# Nanobody edits against a peptidase M20 dimerisation domain-containing protein

A glutamate on a helix, approached by a tyrosine, an aspartate and a pair of arginines from the starting nanobody, was the most distinctive residue of the binding site. The target was a peptidase M20 dimerisation domain-containing protein from Homalodisca liturata, and its sequence may represent a single domain. All structures were computer models, and every effect on binding was predicted from them rather than measured.

Target sequence: MASILSHAPRNPEVPIVAVENFLVELSPDKWYDVGAIVLSDIVRGLTLESFTQMTPVPSAIVAMAQEETPADYLTSAQGFKIPIGSLMASNLHVHPSEWHQAMTGVSRREMILLAARSLVNIYKNSLL

Starting nanobody: EVQLVESGGGLVQAGGSLRLSCVASGIDHDLDYAAWYRQPPGNERDWVATILRKNTTYADSVKGRFTVSRDNAKNTLYLQMNSLEPEDTATYYCWDMREEIWGQGTLVTVSS

Computed backbone of the complex, before any changes:
């Protein structure tokens, strides 16, 4: 979360928005990819989030990514050394940018746009 | 600076063979999670083959004709293409999954 914001343009009057995807295990061997949309309003000292819908990731793909990722890398919360998206795209036989669409019928762009719309309203409510 | 450079493309008669190479520079890993894609003229980039360590998989249209291999000492991924058909005409691209980068492509033209 903090590393996403460190590369944003420096205008303190304007909130900074960043997107990062991560995996979550909601129950044993039930893994999902989720996009986090993070808004940082430095002037107001606010950090707010909205999330995309979840996309299931087969446990075999997660196991493959874990096998290639050293344990100390995982404890740093950096994610996997082999991006899940590349493995998913290979498994689904699609372009690397298209695996969310291939899995769910909804593109990553659409998922992010919906989550961003949610974040706008969350931000407005935090100002009350 | 990480780069992938494909080579080995050219003009070949139907039924012929070519071996494509993808040489990586500036990487700190093997080309052990990688793929070949191709883009026919005027079309989208299509998946051709994947290598995940030792496990290789192929598009139905190339199974039995194409073989992926690698040489870790040279940071090189290969695509051996046999029994080429005019439908194999495309620009071929290498994709490294760890760095998520493409090469510049190498053109293969198969004449009838």

Numbering is sequential along each chain, without an antibody scheme. The glutamate, E68, lay beside a nonpolar patch of the target formed by M64, I82 and L87. The site continued past the helical serines S86 and S90 to a loop running from H93 to P96, which met the nanobody's framework. Each design was made from, and compared with, the best so far, called the template.

## Y33G

The Y33G variant was predicted to bind about as well as the starting nanobody, which remained the template. In CDR1, Y33 had rested against the target's M64, E68, I82 and L87 and hydrogen-bonded to E68. Glycine made no lasting contact, and the binder's T50 and L52 also lost interactions. However, the binder's M97 gained contact with I82 and L87 and a backbone hydrogen bond to S86, which may have compensated.

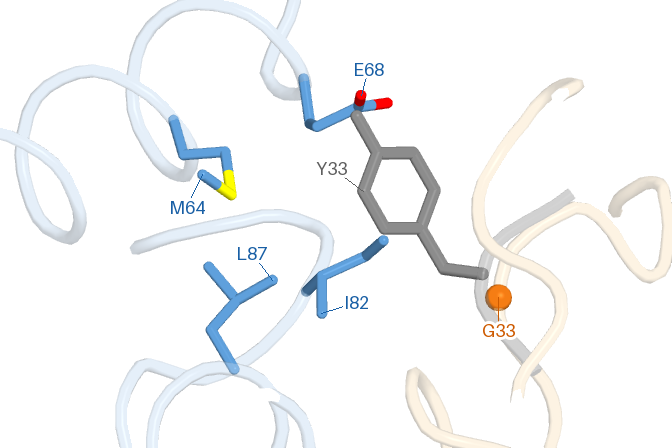
Y33G beside the target's M64, E68, I82 and L87, with the old side chain gray, the new residue orange and target residues blue. Only one of the repeated predictions is pictured each time, with dashes for its possible hydrogen bonds; the text follows the consensus of the predictions, so the two can differ.

## R98E

For predicted binding, R98E was inconsequential, and it was not kept. The CDR3 arginine had formed a salt bridge with the target's E68 and lain against I82. Glutamate gave up both and instead touched the target's K81, whose positive charge may have made an acidic side chain acceptable.

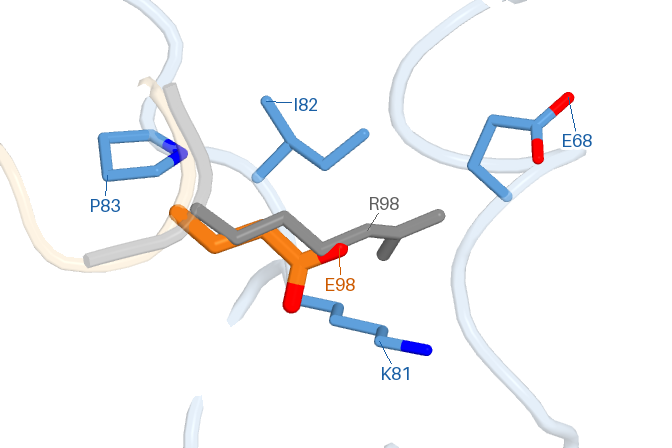
R98E with the target's E68, K81, I82 and P83.

## Y33F and W95Y

With Y33F and W95Y, the binder was expected to grip the target more tightly, and this design became the template. F33 kept the tyrosine's packing but lacked the hydroxyl that had bonded to the target's E68. In CDR3, Y95 preserved the tryptophan's contact with the target's P96 and added a hydrogen bond to S86. A plain ring suits a nonpolar patch and a hydroxyl suits a serine, but neither edit could be credited separately.

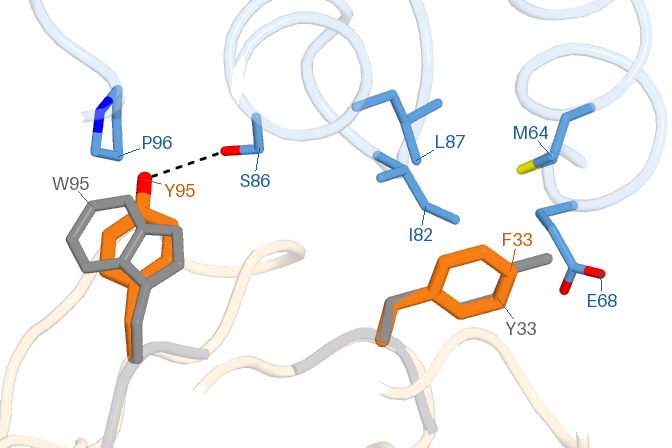
Y33F and W95Y with the target's M64, E68, I82, S86, L87 and P96.

## T50L and Y95M

Predicted affinity fell sharply following T50L and Y95M, and the pair was discarded. T50, in CDR2, had hydrogen-bonded to the target's S90, while Y95 had engaged S86 and P96. Neither replacement carries a hydroxyl to pair with a serine. The variant could not be placed reliably on the target, so its contacts were unknown.

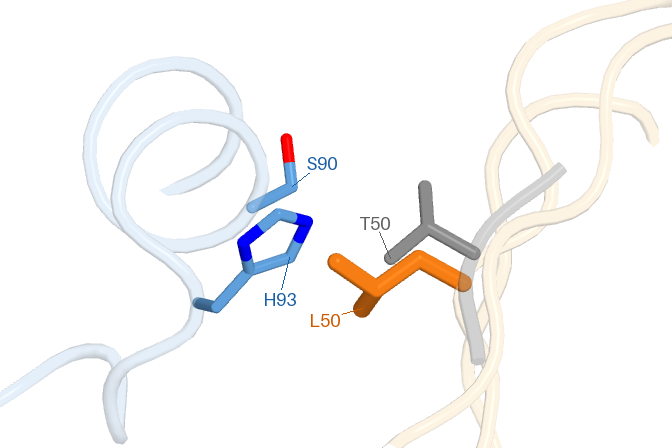
T50L with the target's S90 and H93.

## F33H and R53I

Together, F33H and R53I hurt modelled binding and were not retained. H33 hydrogen-bonded to the target's E68 and touched K81 and I82, but left M64 and L87. In CDR2, I53 exchanged the arginine's salt bridge with E68 for a backbone hydrogen bond. The binder's R98 also lost its hold on E68 and I82, and Y95 its bond to S86. New contacts, including a salt bridge from the binder's D32 to K81, apparently did not offset these losses.

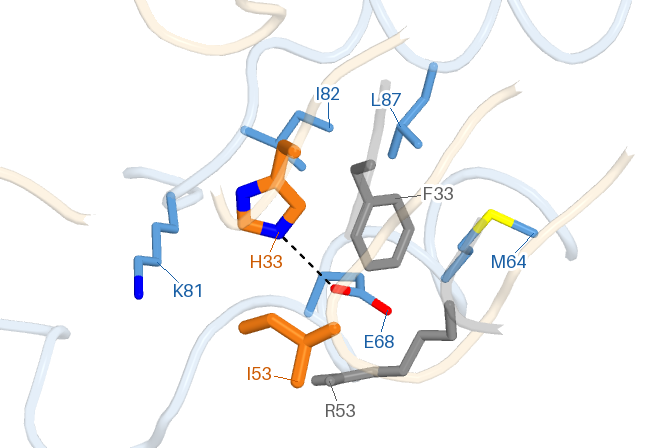
F33H and R53I with the target's M64, E68, K81, I82 and L87.

## Y95M

On its own, Y95M appeared to weaken binding in the model, and the template was unchanged. Methionine only grazed the target's S86 and P96, which tyrosine had engaged through hydrogen bonding and packing, and the binder's T50 no longer packed against S90. The drop was smaller than with T50L included, suggesting that leucine at position 50 had added a cost.

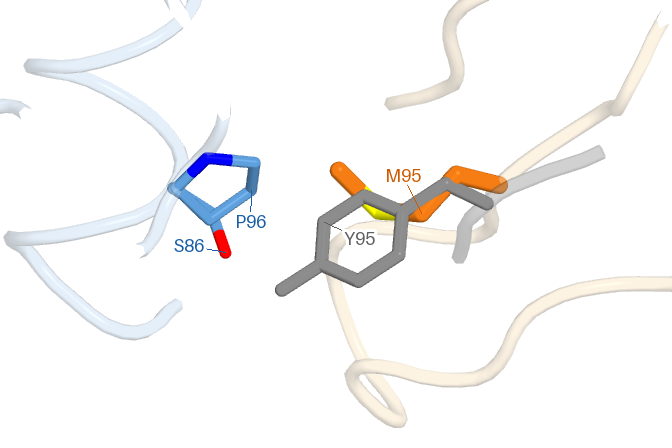
Y95M with the target's S86 and P96.

## R53Q and R98F

Predicted binding of the R53Q and R98F variant was severely impaired, and it was set aside. Both arginines had formed salt bridges with the target's E68, which neither glutamine nor phenylalanine can do. Removing both charges was a plausible cause, but no dependable bound arrangement emerged to test this.

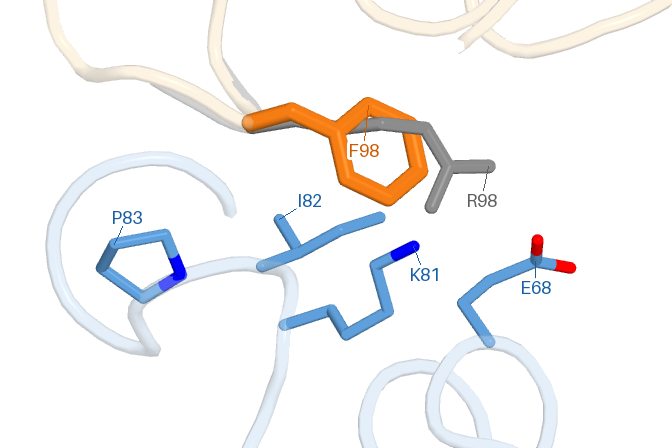
R98F with the target's E68, K81, I82 and P83.

## L52V

L52V was beneficial for predicted binding and entered the template. The shorter CDR2 side chain still lay against the target's M64. Elsewhere, the binder's R53 gained a salt bridge with E67, and M97 gained a backbone hydrogen bond to S86 and contact with L87, although T50 eased away from S90. The smaller residue may have let the surrounding loops settle more favorably.

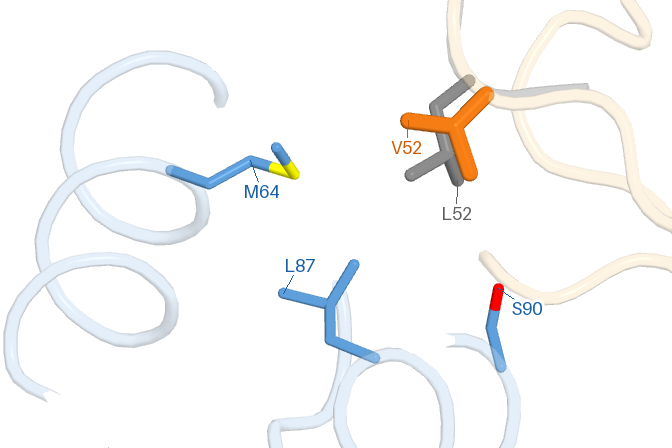
L52V with the target's M64, L87 and S90.

## F33Y and R98K

Once F33Y and R98K were made, the binder was expected to hold the target more loosely, so neither was kept. Y33 retained the ring's packing and restored the hydrogen bond to the target's E68. Like arginine, K98 formed a salt bridge with E68 and touched I82. The contacts therefore did not explain the decline, which could not be assigned to either edit.

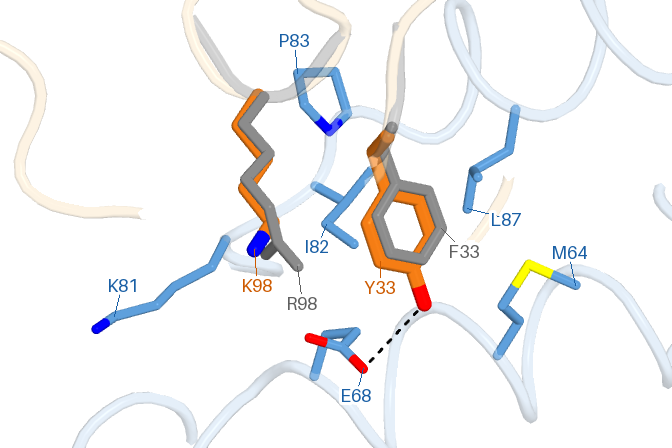
F33Y and R98K with the target's M64, E68, K81, I82, P83 and L87.

## T50Q

Computed affinity increased following T50Q, which was carried forward. In the template, T50 had only brushed the target's S90. Glutamine packed against that serine and hydrogen-bonded to both its side chain and its backbone, probably because it is longer and its amide can both donate and accept hydrogen bonds. The binder's Y37 also gained contact with V94, and R53 with M64, while M97 lost L87.

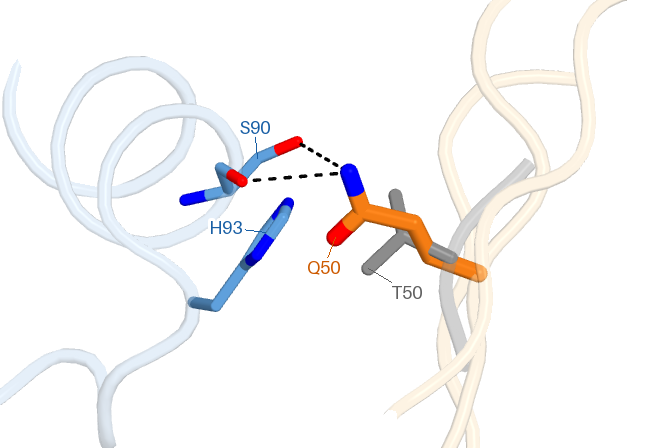
T50Q with the target's S90 and H93.

## Y95G

Y95G hurt predicted binding and was dropped. Without the tyrosine side chain, this position no longer held the target's S86 or P96. The effect seemed to spread: the binder's framework Y37 lost its hydrogen bond and packing with V94, V52 left M64, and the binder's E44 came near the like-charged E98 of the target. New contacts from the framework's R45 and W47 to the target's loop evidently did not compensate.

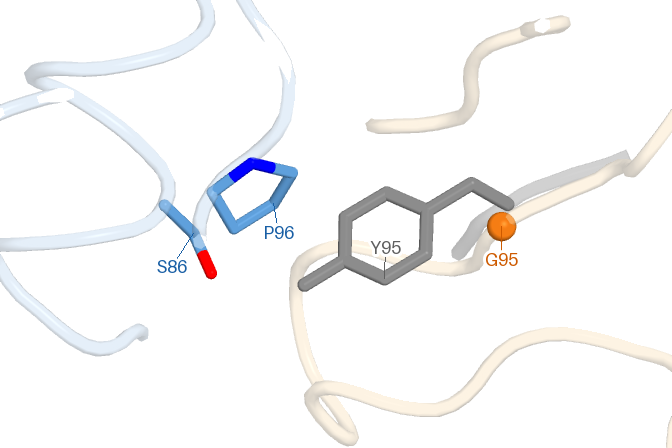
Y95G with the target's S86 and P96.

## T57D

T57D seemed not to matter for modelled binding, and the template kept threonine. This CDR2 residue had scarcely reached the target's H93, whereas aspartate hydrogen-bonded to it. At the margin of an interface, such a bond may do little more than replace one with water.

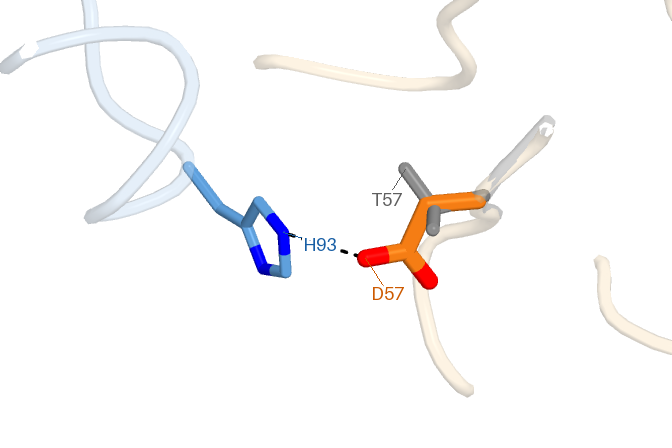
T57D with the target's H93.

## M97I

Predicted binding of the M97I variant was essentially unchanged, and the edit was not adopted. In CDR3, isoleucine kept methionine's packing and backbone hydrogen bond with the target's S86 but lost S90, while the binder's E100 gained contact with S86. A bond made by the backbone can survive a change of side chain, which may explain the tolerance.

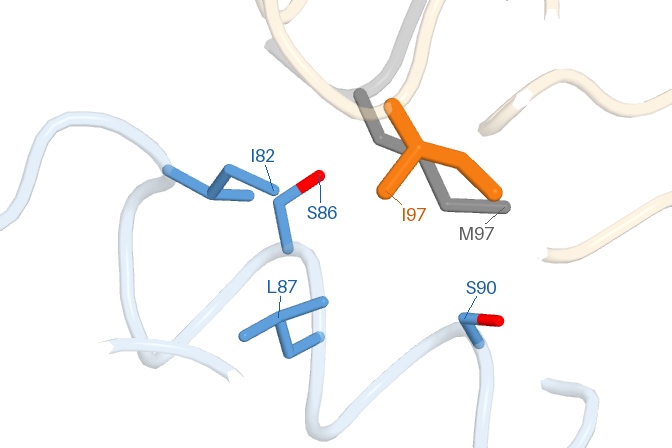
M97I with the target's I82, S86, L87 and S90.

## R98L

R98L was very harmful to predicted binding and was rejected. Leucine touched the target's K81 and I82 but could not keep the salt bridge with E68, and moving the binder's D32 away from that like-charged glutamate did not rescue it. The lost bridge was an incomplete explanation, since R98E had been tolerated in the starting nanobody. Lying between E68 and K81, the position may need a charge of either sign, although the templates also differed.

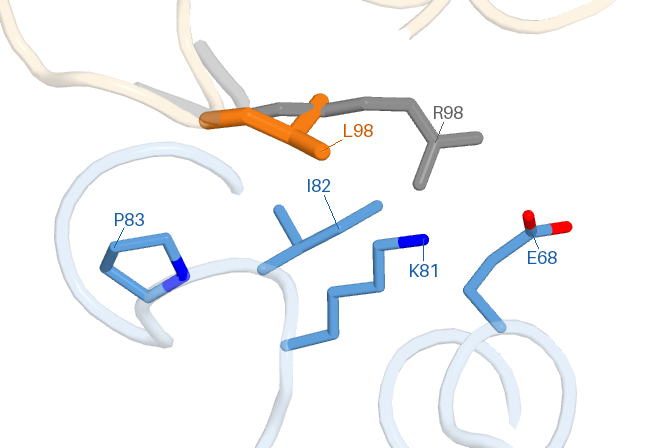
R98L with the target's E68, K81, I82 and P83.

## Y95S

With Y95S, the binder was expected to grip less tightly than the template, which stayed in place. Serine has a hydroxyl but made no persistent contact with the target, and the binder's E44 again approached the target's E98. Taken with methionine and glycine, this suggested that the position needed a large ring to reach P96 and deliver a hydroxyl to S86.

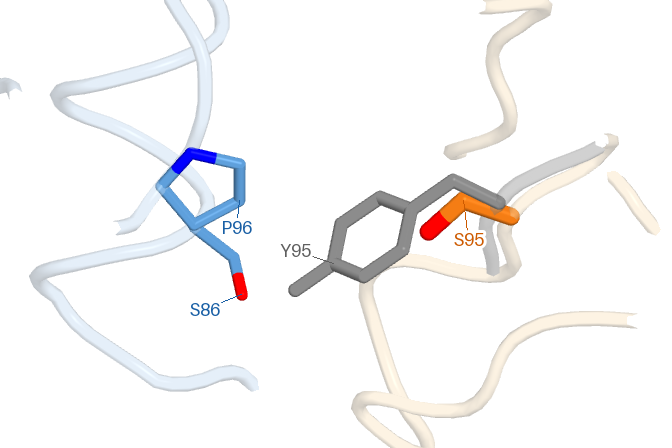
Y95S with the target's S86 and P96.

## R53Y and R98N

Predicted affinity decreased steeply following R53Y and R98N, and both were abandoned. R53 had lain against the target's M64 and formed salt bridges with E67 and E68, while R98 had engaged E68 and I82. As with the earlier neutral pair at these positions, the binding orientation was uncertain. The result fitted a need for charge near the glutamates without separating the two edits.

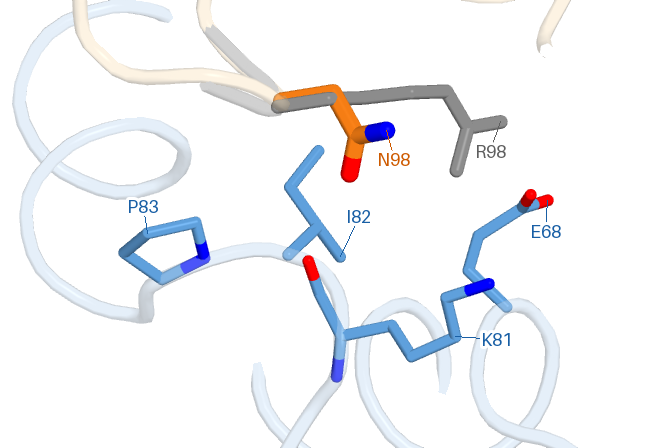
R98N, with the variant overlaid on the earlier design's pose, beside the target's E68, K81, I82 and P83.

## M97F

M97F neither helped nor hurt predicted binding and was not kept. Phenylalanine preserved methionine's interactions with the target's S86 and S90 and also reached A89. Meanwhile, the binder's Q50 lost its hydrogen bond to the S90 side chain, Y95 its bond to S86, and V52 its contact with M64. The extra bulk may have gained about as much as it disturbed.

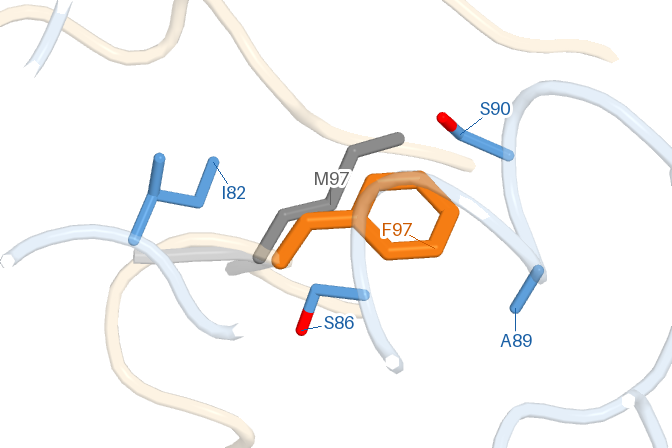
M97F with the target's I82, S86, A89 and S90.

## F33N

F33N appeared to weaken modelled binding greatly, and phenylalanine was retained. The ring had covered the target's M64, E68, I82 and L87, whereas asparagine touched only I82, and the binder's V52 also lost M64. Size alone was an unlikely cause, because glycine had been tolerated in the starting nanobody. A polar amide may be costlier than a gap beside this nonpolar patch, or the later template may have depended more on the ring.

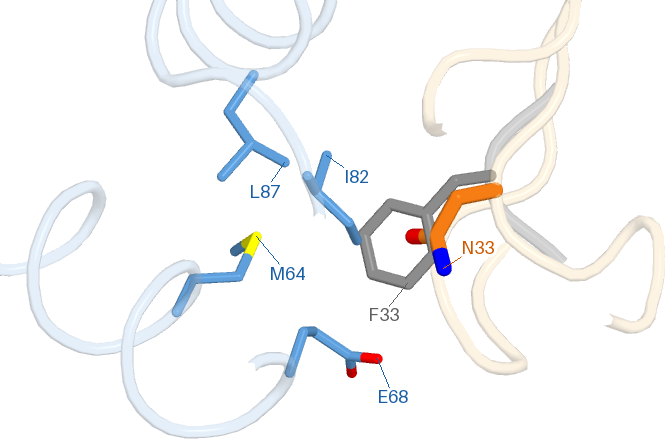
F33N with the target's M64, E68, I82 and L87.

## Q50E

The Q50E variant showed no clear change in predicted binding, so glutamine stayed. Glutamate still packed against the target's S90 and hydrogen-bonded to its side chain, but lost the backbone bond. Similar length and polarity apparently sufficed.

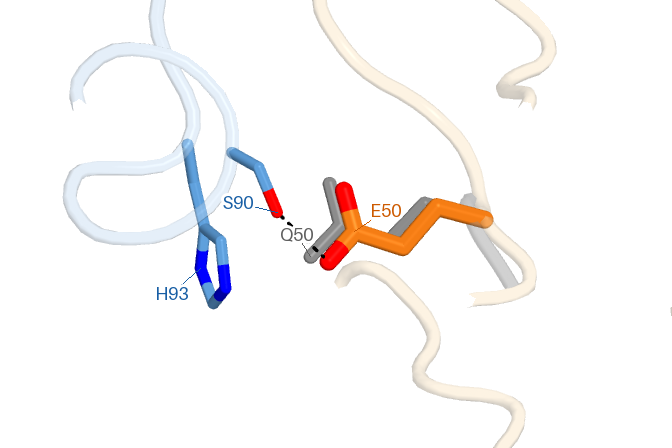
Q50E with the target's S90 and H93.

## Y33F, T50Q, L52V and W95Y combined

The best design carried Y33F, T50Q, L52V and W95Y. It was predicted to bind far better than the starting nanobody, and its interface was modelled with confidence.

Final nanobody: EVQLVESGGGLVQAGGSLRLSCVASGIDHDLDFAAWYRQPPGNERDWVAQIVRKNTTYADSVKGRFTVSRDNAKNTLYLQMNSLEPEDTATYYCYDMREEIWGQGTLVTVSS

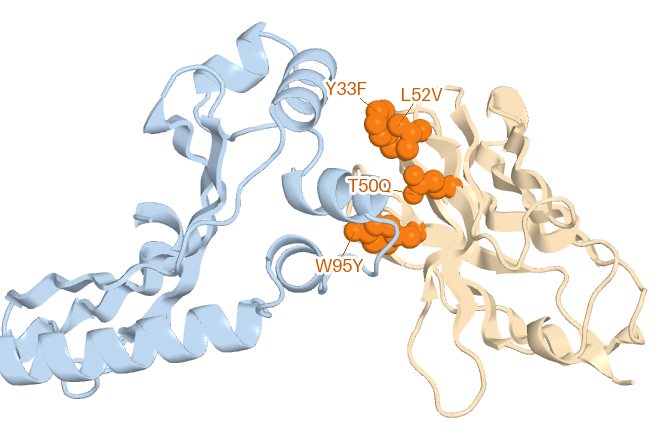
The whole final complex, with the target pale blue, the binder pale orange and side chains that differ from the start as orange spheres.

## What the predictions favored

The predictions favored a nonpolar ring at binder position 33 over the target's M64, I82 and L87, with the compact V52 against M64. Arginines at binder positions 53 and 98 paired with the acidic helix, R53 with E67 and E68 and R98 with E68, although position 53 was never edited alone. The target's serines suited polar groups with enough reach: glutamine or glutamate at position 50 for S90, and tyrosine at position 95 for S86 and the nearby P96. The binder's framework residues Y37, R45, W47 and W102, which were not varied, covered the target's loop from H93 to P96. Position 97 accepted several nonpolar side chains, and a hydrogen bond from position 57 added no predicted benefit.

The predictions argued against asparagine at binder position 33, leucine at 98, small or flexible replacements for Y95, neutralizing both arginines together and, less directly, leucine at 50.